Fitting a helical minibinder to an acyltransferase

The site on this target, a phospholipid/glycerol acyltransferase domain-containing protein from Chloroflexota, posed a problem of mixed chemistry. Leucines, isoleucines and phenylalanines formed a long greasy surface, interrupted by charged side chains and exposed backbone. A binder had to cover the grease without stranding polar groups away from water.

The target sequence: MRPEDKENLALLRDHLRRHSAVVYFNHLFLGDGPLVITLLLDILGDSIRAISAVESRKHYDFSRDPVNASILRLAHPLGIRLFPVVQHYDRDAYSYAERMRGLRNLVKGAREILGQPGGIVVIAPEGTRSPDGALQKAQSGIAHLDRYGNSVCFFPVALIPKDNFKRGVSFGSIFELKTGRPFLAREILPEIPEGLSLADGMMLRLARLLPEGMRGFYAPYLNDR

The starting binder, 63 residues long with two helices facing the site: MDEEENFNFFDKLLGEFQEELSKAFEKMKKKGASEEEIEKKFDSITEKFGKFLLKKIKEMRQQ

The two are predicted to dock like this:
């Protein structure tokens, strides 16, 4: 990792003494959420008071995907709280009541987690795996997390496969990692290009960490300086 | 020692876990195990691996 990555992690650790954080990453395969969380547990250890992840509801159904459901169930022995959310592309597989229960549980749980020092919510803002390894436009949900705690910081983690990404990134792939400086949502407001949302502004911070070929939707908004 | 090296080490462990589950699935499916029996076995494997993983993370932090 770069020297600035160590500085960014130290800033995050210091922030967690009094406040909470949202950690977000680019979504390359189904297991990357659990993998990012093992990184956080390894690096931050005792600085974490409570840790949680937002995950797609369909992956919790053992009958639909038993291997991936079990990977997500690692959350239990690791002490990780999961927030299953029905994605818009999967709406017809769940009743309105089921979809709204997931959202209510997310709101209540995120408020609890982010409302305390050392609380962390982990999220992949794209909502779906990238088909080509390039960033997709973020869903708005990440920006809503800001209001659930006092001085919530946002911490981007870039997953960069060392082999050229095409398709089939999975467990056992070798990654380069880059991190961004932790930031408050209000700090990036002046930097958001016209026509983009706050969630897009957060994703620009992640895209800046990625190689040009992985910047996807956000590539036109970044300069090669 | 390096956070990136630790990340890739844990990535390899999770890959081995995924392979273990896949092999157990095929074995139990061939024996005619019910979905409920498979889920119970997977939950047992998952709990053991999760505890092992957490222990390994703690050991590496102490070094």
């Amino acid at each position: 990792m770069r020297p600035e990555d160590k500085e960014n992690l130290a800033l995050l650790r210091d922030h967690l003494r009094r406040h909470s954080a949202v950690v977000y990453f680019n979504h390359l395969f189904l297991g990357d959420g659990p993998l990012v969380i093992t990184l956080l547990l390894d690096i931050l250890g005792d600085s974490i008071r409570a840790i949680s992840a937002v995950e797609s509801r369909k992956h919790y159904d053992f009958s639909r995907d038993p291997v991936n459901a079990s990977i997500l169930r690692l959350a239990h022995p690791l002490g990780i709280r999961l927030f299953p959310v029905v994605q818009h592309y999967d709406r017809d597989a769940y009743s309105y009541a089921e979809r709204m229960r997931g959202l209510r549980n997310l709101v209540k749980g995120a408020r609890e987690i982010l409302g305390q020092p050392g609380g962390i919510v982990v999220i992949a803002p794209e909502g779906t795996r990238s088909p080509d390894g390039a960033l997709q436009k973020a869903q708005s949900g990440i920006a809503h997390l800001d209001r659930y705690g006092n001085s919530v910081c946002f911490f981007p983690v870039a997953l960069i496969p060392k082999d050229n990404f095409k398709r089939g990134v999975s467990f056992g792939s070798i990654f380069e990692l880059k991190t961004g400086r932790p930031f408050l949502a209000r700090e990036i407001l002046p930097e958001i290009p016209e026509g983009l949302s706050l969630a897009d502004g957060m994703m620009l911070r992640l895209a800046r960490l990625l190689p040009e070929g992985m910047r996807g939707f956000y590539a036109p908004y970044l300069n090669d300086r | 020692m390096d956070e990136e090296e630790n990340f890739n080490f844990f990535d390899k462990l999770l890959g081995e876990f995924q392979e273990e589950l896949s092999k157990a699935f095929e074995k139990m499916k061939k024996k005619g195990a019910s979905e409920e029996e498979i889920e119970k076995k997977f939950d047992s494997i998952t709990e053991k691996f999760g505890k092992f993983l957490l222990k390994k993370i703690k050991e590496m932090r102490q070094q």

All structures and binding outcomes here were computed, not measured. A script chose the mutations, making each mutant from the running best.

Our calculations indicated that p.Leu14Phe/p.Phe17Tyr/p.Leu21Trp/p.Gly50Asp strongly disfavored complex formation. Binder Leu14 had rested on target Leu35 and Phe171, while binder Phe17 and Leu21 covered the target helix bearing Val67, Ile71 and Leu74. Larger rings may have crowded this face, and the aspartate put a charge near target Leu74 and Leu78. The mutant could not be placed reliably, so both explanations remained guesses.

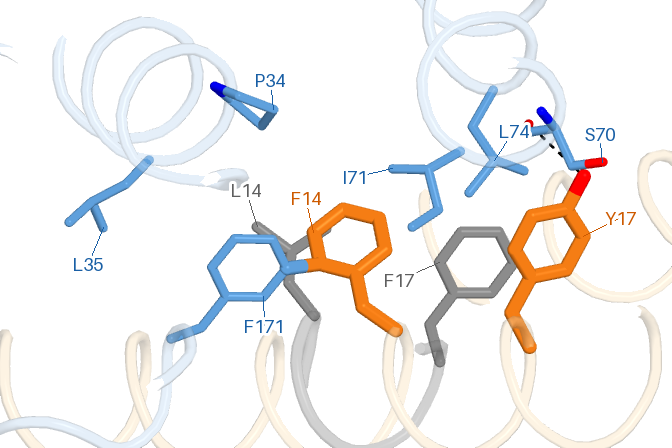
The p.Leu14Phe/p.Phe17Tyr mutations, with old side chains gray, new ones orange and target residues, including Leu35, Ile71, Leu74 and Phe171, blue. These views use one predicted model apiece and draw its polar contacts as dashes; the text counts only contacts that most of the models share.

The flag on p.Asn8Gly/p.Phe42Asn/p.Phe49Asp/p.Gly50Lys was a large predicted affinity loss. Binder Asn8 had hydrogen-bonded to the backbone of target Phe175. On the second helix, Phe42 had covered target Phe62, Pro66 and Val67, and Phe49 had met target Leu74. No dependable binding geometry emerged, but swapping those rings for small polar groups plausibly sacrificed hydrophobic burial.

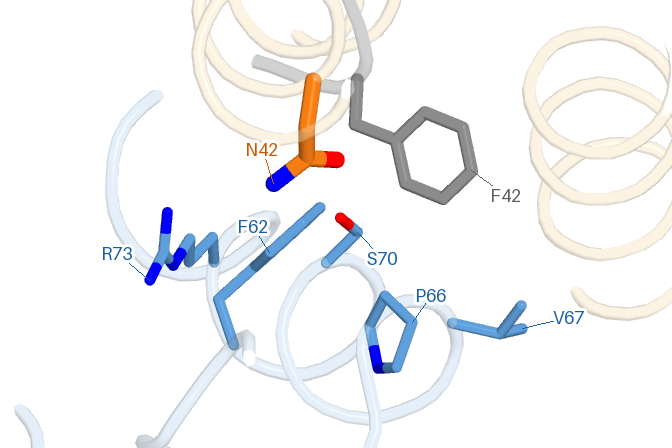
The p.Phe42Asn mutation laid onto the earlier design's pose, beside target Phe62, Pro66 and Val67.

The mutant p.Phe7Asn/p.Leu14Ile/p.Glu39Asp/p.Arg61Lys was best thought of as a steep downgrade to predicted binding. Binder Phe7 had nestled among target Leu35, Leu39, Leu159, Phe175 and Leu177, an oily pocket ill suited to asparagine. Binder Glu39 had paired with target Arg73, and binder Arg61 had reached the backbone of target Asp42 and Ile43. Shorter replacements might not span those gaps, though the complex was too uncertain to tell. The starting design remained the running best.

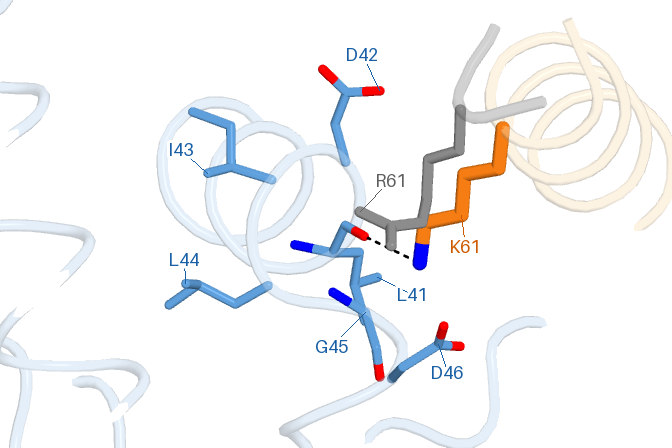
The p.Arg61Lys mutation near target Asp42, Ile43 and Gly45.

With p.Phe10Tyr installed, the design was predicted to be a superior binder. The ring, on the first helix, still lay against target Thr38 and Asp42, and its new hydroxyl hydrogen-bonded to Asp42. Giving that carboxylate a partner while preserving the packing probably explained the gain, although a few contacts shifted elsewhere too. Tyr10 was carried forward.

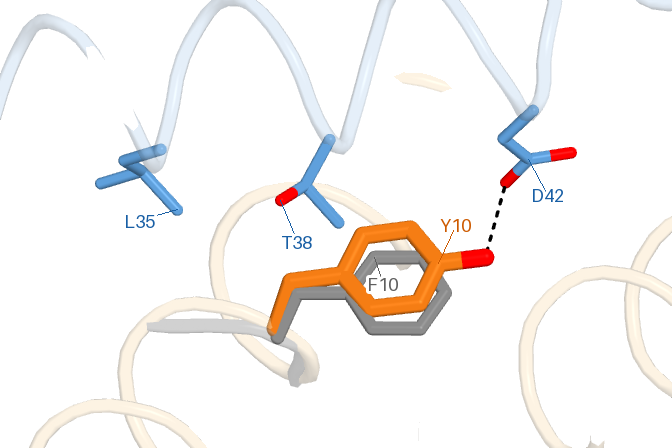
The p.Phe10Tyr mutation with target Leu35, Thr38 and Asp42.

In the binder's first helix, p.Asp11Ser strengthened modelled binding and was also kept. The aspartate had hydrogen-bonded to the backbone of target Gly172 and Ser173 while pressing against Leu35 and Phe171. Serine retained steady contact only with target Leu35, so the contacts alone did not explain the gain. Perhaps burying a charge beside greasy residues had cost more than those bonds repaid.

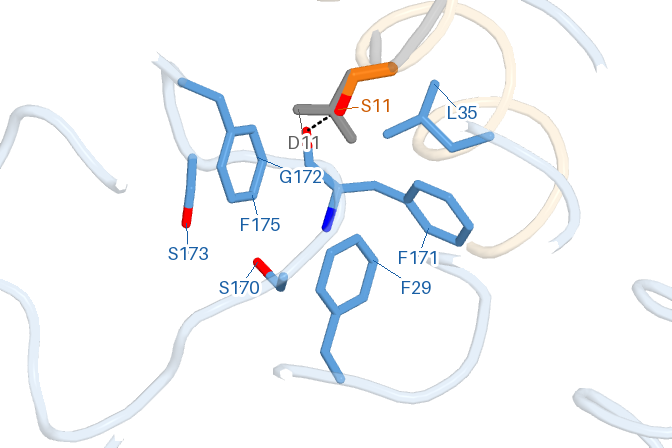
The p.Asp11Ser mutation with target Leu35, Phe171, Gly172 and Ser173.

The computed outcome of p.Asn6Gln/p.Glu39Pro/p.Phe42Ile/p.Phe49Met for target engagement was a loss. Binder Gln6 dropped the hydrogen bond to target Asp42, Pro39 gave up the salt bridge to target Arg73, and Met49 only grazed target Leu74. Binder Ile42 kept target Phe62 but exchanged Pro66 and Val67 for Ser70. Proline, lacking a backbone amide hydrogen, may also have strained the second helix.

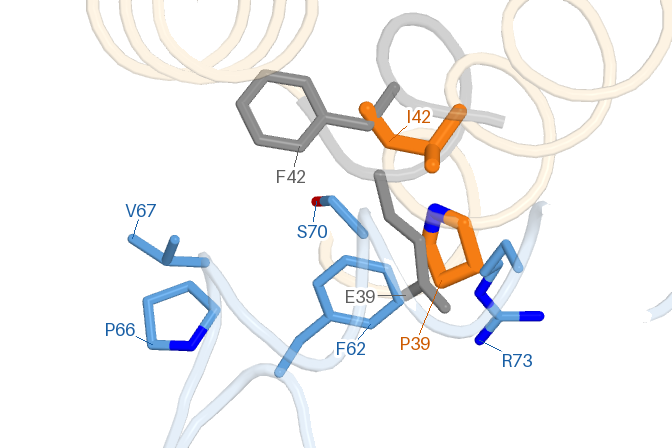
The p.Glu39Pro/p.Phe42Ile mutations facing target Phe62, Ser70 and Arg73.

Our calculations indicated that p.Glu4Asp/p.Glu35Leu/p.Phe42His/p.Thr46Val favored complex formation. Binder Asp4 lost a salt bridge to target Lys162 but bonded to the backbone of target Met1 as well as Leu177. Binder Leu35 touched target Phe62 and Ser63, as the glutamate had. His42 kept a ring against target Phe62 and Val67 and added a hydrogen bond to Ser70, while Val46 extended its packing from target Arg73 and Leu74 to Ser70 and Pro77. No mutation could be credited alone, and all four joined the running best.

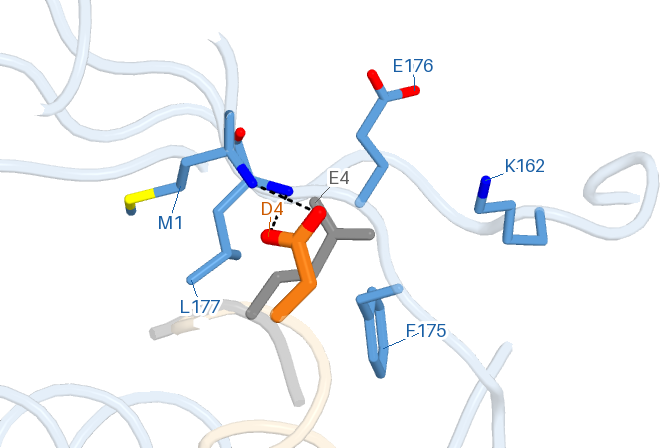
The p.Glu4Asp mutation among target Met1, Lys162, Glu176 and Leu177.

The flag on p.Glu20Asp was no appreciable change in predicted affinity. Neither acid at this first-helix position made lasting contact with the target, so shortening it presumably altered little. Glu20 stayed.

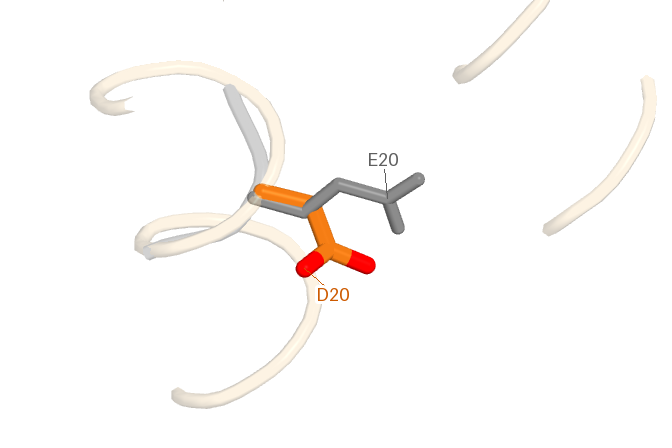
The p.Glu20Asp mutation, with no target residue close enough to draw.

The mutant p.Leu14Met/p.His42Ser/p.Val46Lys/p.Ile57Tyr amounted to a major downgrade in modelled binding. Binder Ile57 had fitted against target Thr38, Leu41 and Asp42, whereas tyrosine found no steady hold, and binder Tyr10 lost its bond to Asp42. Ser42 still bonded to target Ser70 but left Val67, Lys46 let go of target Ser70 and Pro77, and Met14 shifted from target Leu35 toward Ile71 and Leu74. Poorer packing along the second helix seemed a likely contributor.

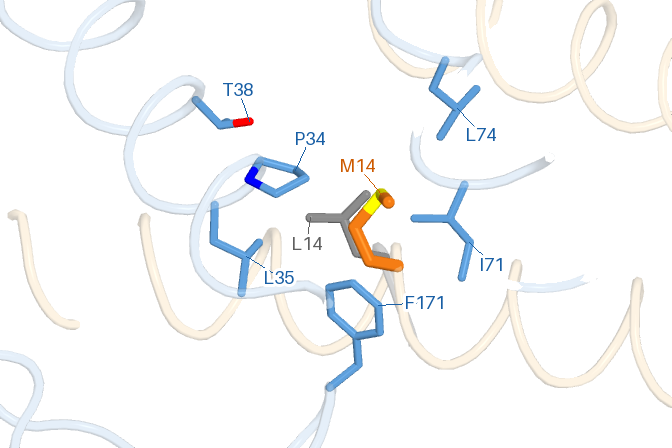
The p.Leu14Met mutation with target Leu35, Ile71, Leu74 and Phe171.

With p.Lys12Arg installed, the design was expected to be an equivalent binder. The lysine, on the first helix, had no regular partner, and arginine merely brushed target Phe171. This swap preserved the charge at the interface's edge and was not kept.

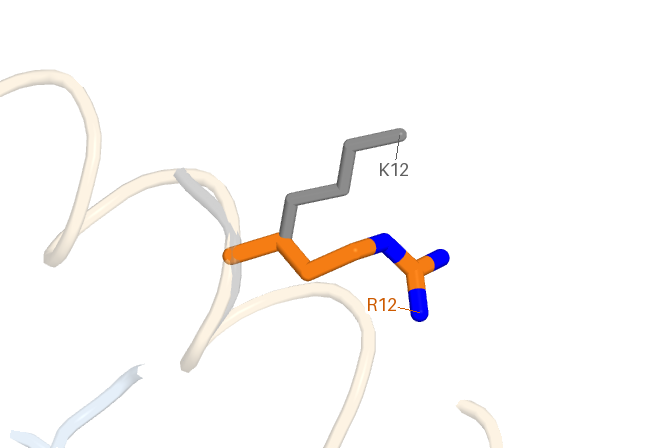
The p.Lys12Arg mutation, with no target residue near enough to show.

In the binder, p.Leu14Phe/p.Leu21Tyr/p.Asp43Gly/p.Leu54Ile greatly weakened predicted binding. Phe14 reached additional target residues, Pro34, Thr38 and Leu74, while Tyr21 and Ile54 kept their respective contacts with target Ser70 and Leu78. However, Gly43 surrendered the salt bridge to target Arg73, and the unchanged binder His42 lost its packing on target Phe62 and Val67 and its bond to Ser70. Glycine may have loosened the helix, or the bulky Tyr21 may have displaced the histidine.

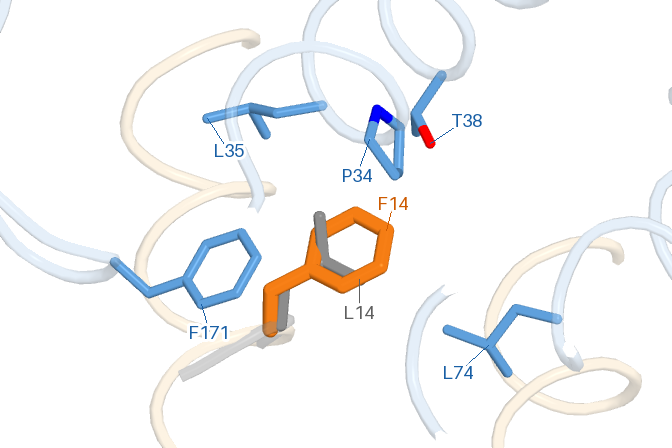
The p.Leu14Phe mutation among target Pro34, Leu35, Thr38, Leu74 and Phe171.

The computed outcome of p.Glu47Trp for engagement was essentially no change. The glutamate, on the second helix, had skimmed target Pro77, whereas tryptophan lay against both His76 and Pro77. Meanwhile, target Arg73 lost its salt bridge with binder Asp43 and its packing with binder Glu39. The gains and losses may have cancelled, and Glu47 stayed.

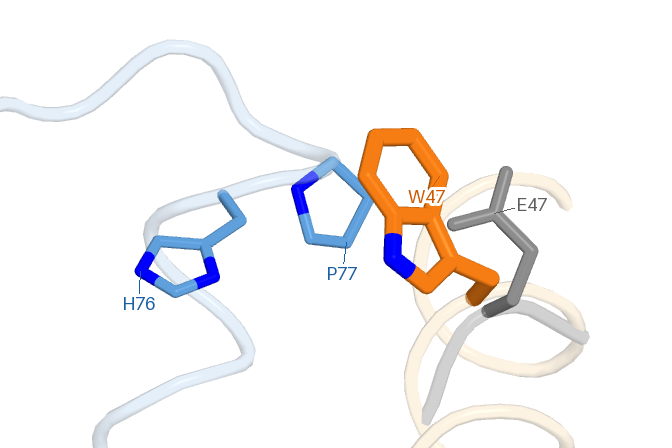
The p.Glu47Trp mutation beside target His76 and Pro77.

Our calculations indicated that p.Phe25Tyr was about neutral toward complex formation. Either ring on the first helix rested on target Pro66. Unlike the hydroxyl at binder position 10, this one found no hydrogen-bond partner on the target, which probably explained why it added nothing. Phe25 was retained.

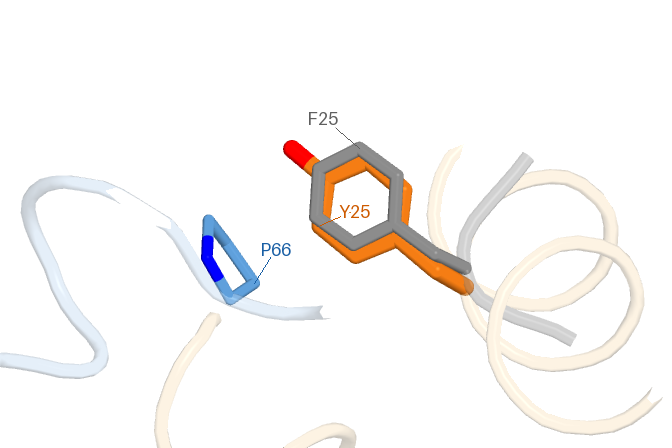
The p.Phe25Tyr mutation against target Pro66.

The flag on p.Asp2Leu/p.Glu3Tyr/p.Phe7Tyr/p.Glu39Trp was a predicted affinity loss. Binder Leu2 lost the hydrogen bond to the backbone of target Met1. Tyr3 gained packing on target Leu9 and Ile43 but forfeited a salt bridge to Lys6, and Trp39 likewise forfeited the one to target Arg73. Tyr7 stayed in its pocket without touching target Val36, and binder Asp4 lost its bond to target Leu177. Missing polar links or a hydroxyl in an oily pocket could each have been responsible.

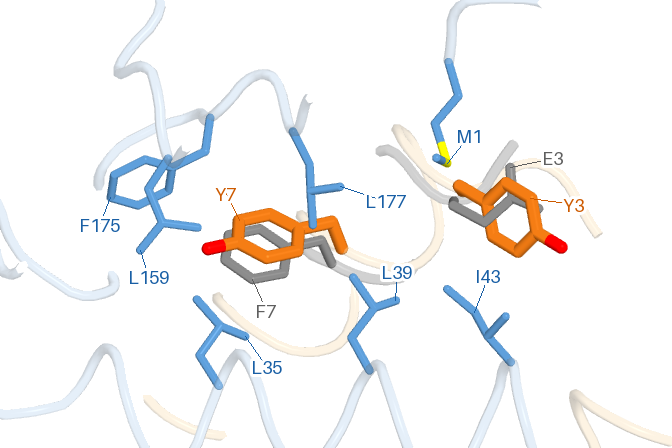
The p.Glu3Tyr/p.Phe7Tyr mutations with target Met1, Leu39, Ile43, Phe175 and Leu177.

The mutant p.Glu3Met/p.Leu14Phe/p.Gly15Ala/p.Gln18His could be thought of as neutral for predicted binding. Binder Met3 traded the salt bridge to target Lys6 for packing that included Leu39 and Leu177, while binder Asp4 lost touch with target Met1. Phe14 again spread across more surface, Ala15 met target Phe171, and His18 exchanged target Ile71 for Val67. The broader contact brought no net benefit and nothing was kept, but the result suggested that Phe14 alone need not have caused the earlier losses.

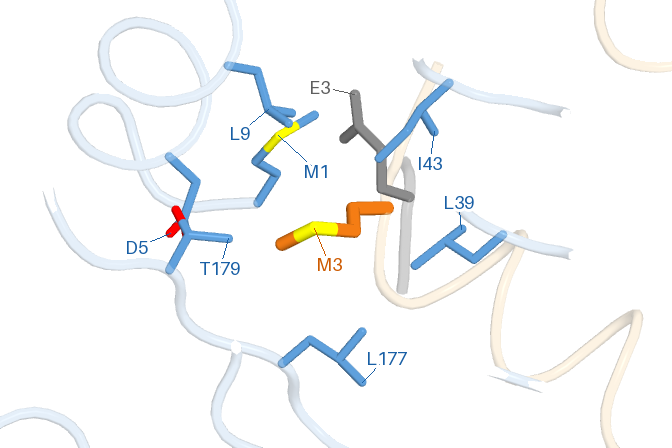
The p.Glu3Met mutation near target Met1, Asp5, Leu39, Leu177 and Thr179.

With p.Glu47Asn installed, the design was predicted to bind about equally well. Asparagine, like glutamate, hardly reached target Pro77, and binder Glu39 lost some packing against target Arg73. Together with the tryptophan result, this suggested that position 47 was tolerant. The running best stood.

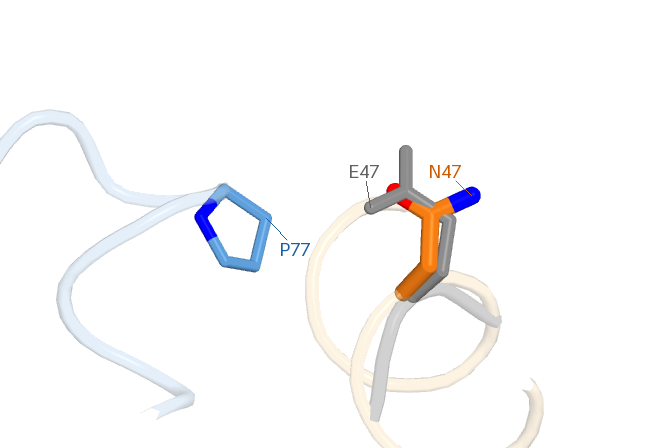
The p.Glu47Asn mutation beside target Pro77.

The overall best design carried p.Glu4Asp/p.Phe10Tyr/p.Asp11Ser/p.Glu35Leu/p.Phe42His/p.Thr46Val. Its predicted binding was far better than the start's, and its interface was modelled with confidence. In that structure, binder Ser11 also reached the backbone of target Gly172, a hydrogen bond that had come and gone among the mutants.

The final sequence: MDEDENFNFYSKLLGEFQEELSKAFEKMKKKGASLEEIEKKHDSIVEKFGKFLLKKIKEMRQQ

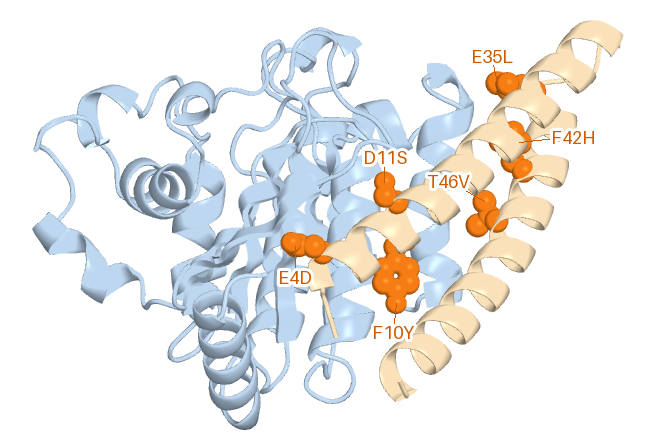
The whole final complex, with the target pale blue, the binder pale orange and side chains that differ from the start as orange spheres.

Taken together, the predictions favored a hydrophobic binder face with well-placed polar partners. Binder Phe7 filled the pocket around target Leu39 and Phe175, Leu14 and Phe17 covered target Leu35, Ile71 and Leu74, and binder Val46, Phe49 and Ile57 continued the packing on the second helix. The clearest preferences, each isolated by a single mutation, were a hydrogen-bonding ring at binder position 10, facing target Asp42, and a small, uncharged side chain at position 11. Support for binder Asp4 against the target backbone, Leu35 against target Phe62, His42 against target Ser70 and Val46 against target Leu74 came only as a group.

The predictions disfavored combinations that put polar groups at binder position 7, removed the ring at 42, replaced the Glu39 facing target Arg73, enlarged 21 or 57, or introduced proline or glycine into a helix, although none of these changes was tested alone. The substitutions tried at binder positions 12, 20, 25 and 47 made little difference, and extra contact did not by itself improve predicted binding.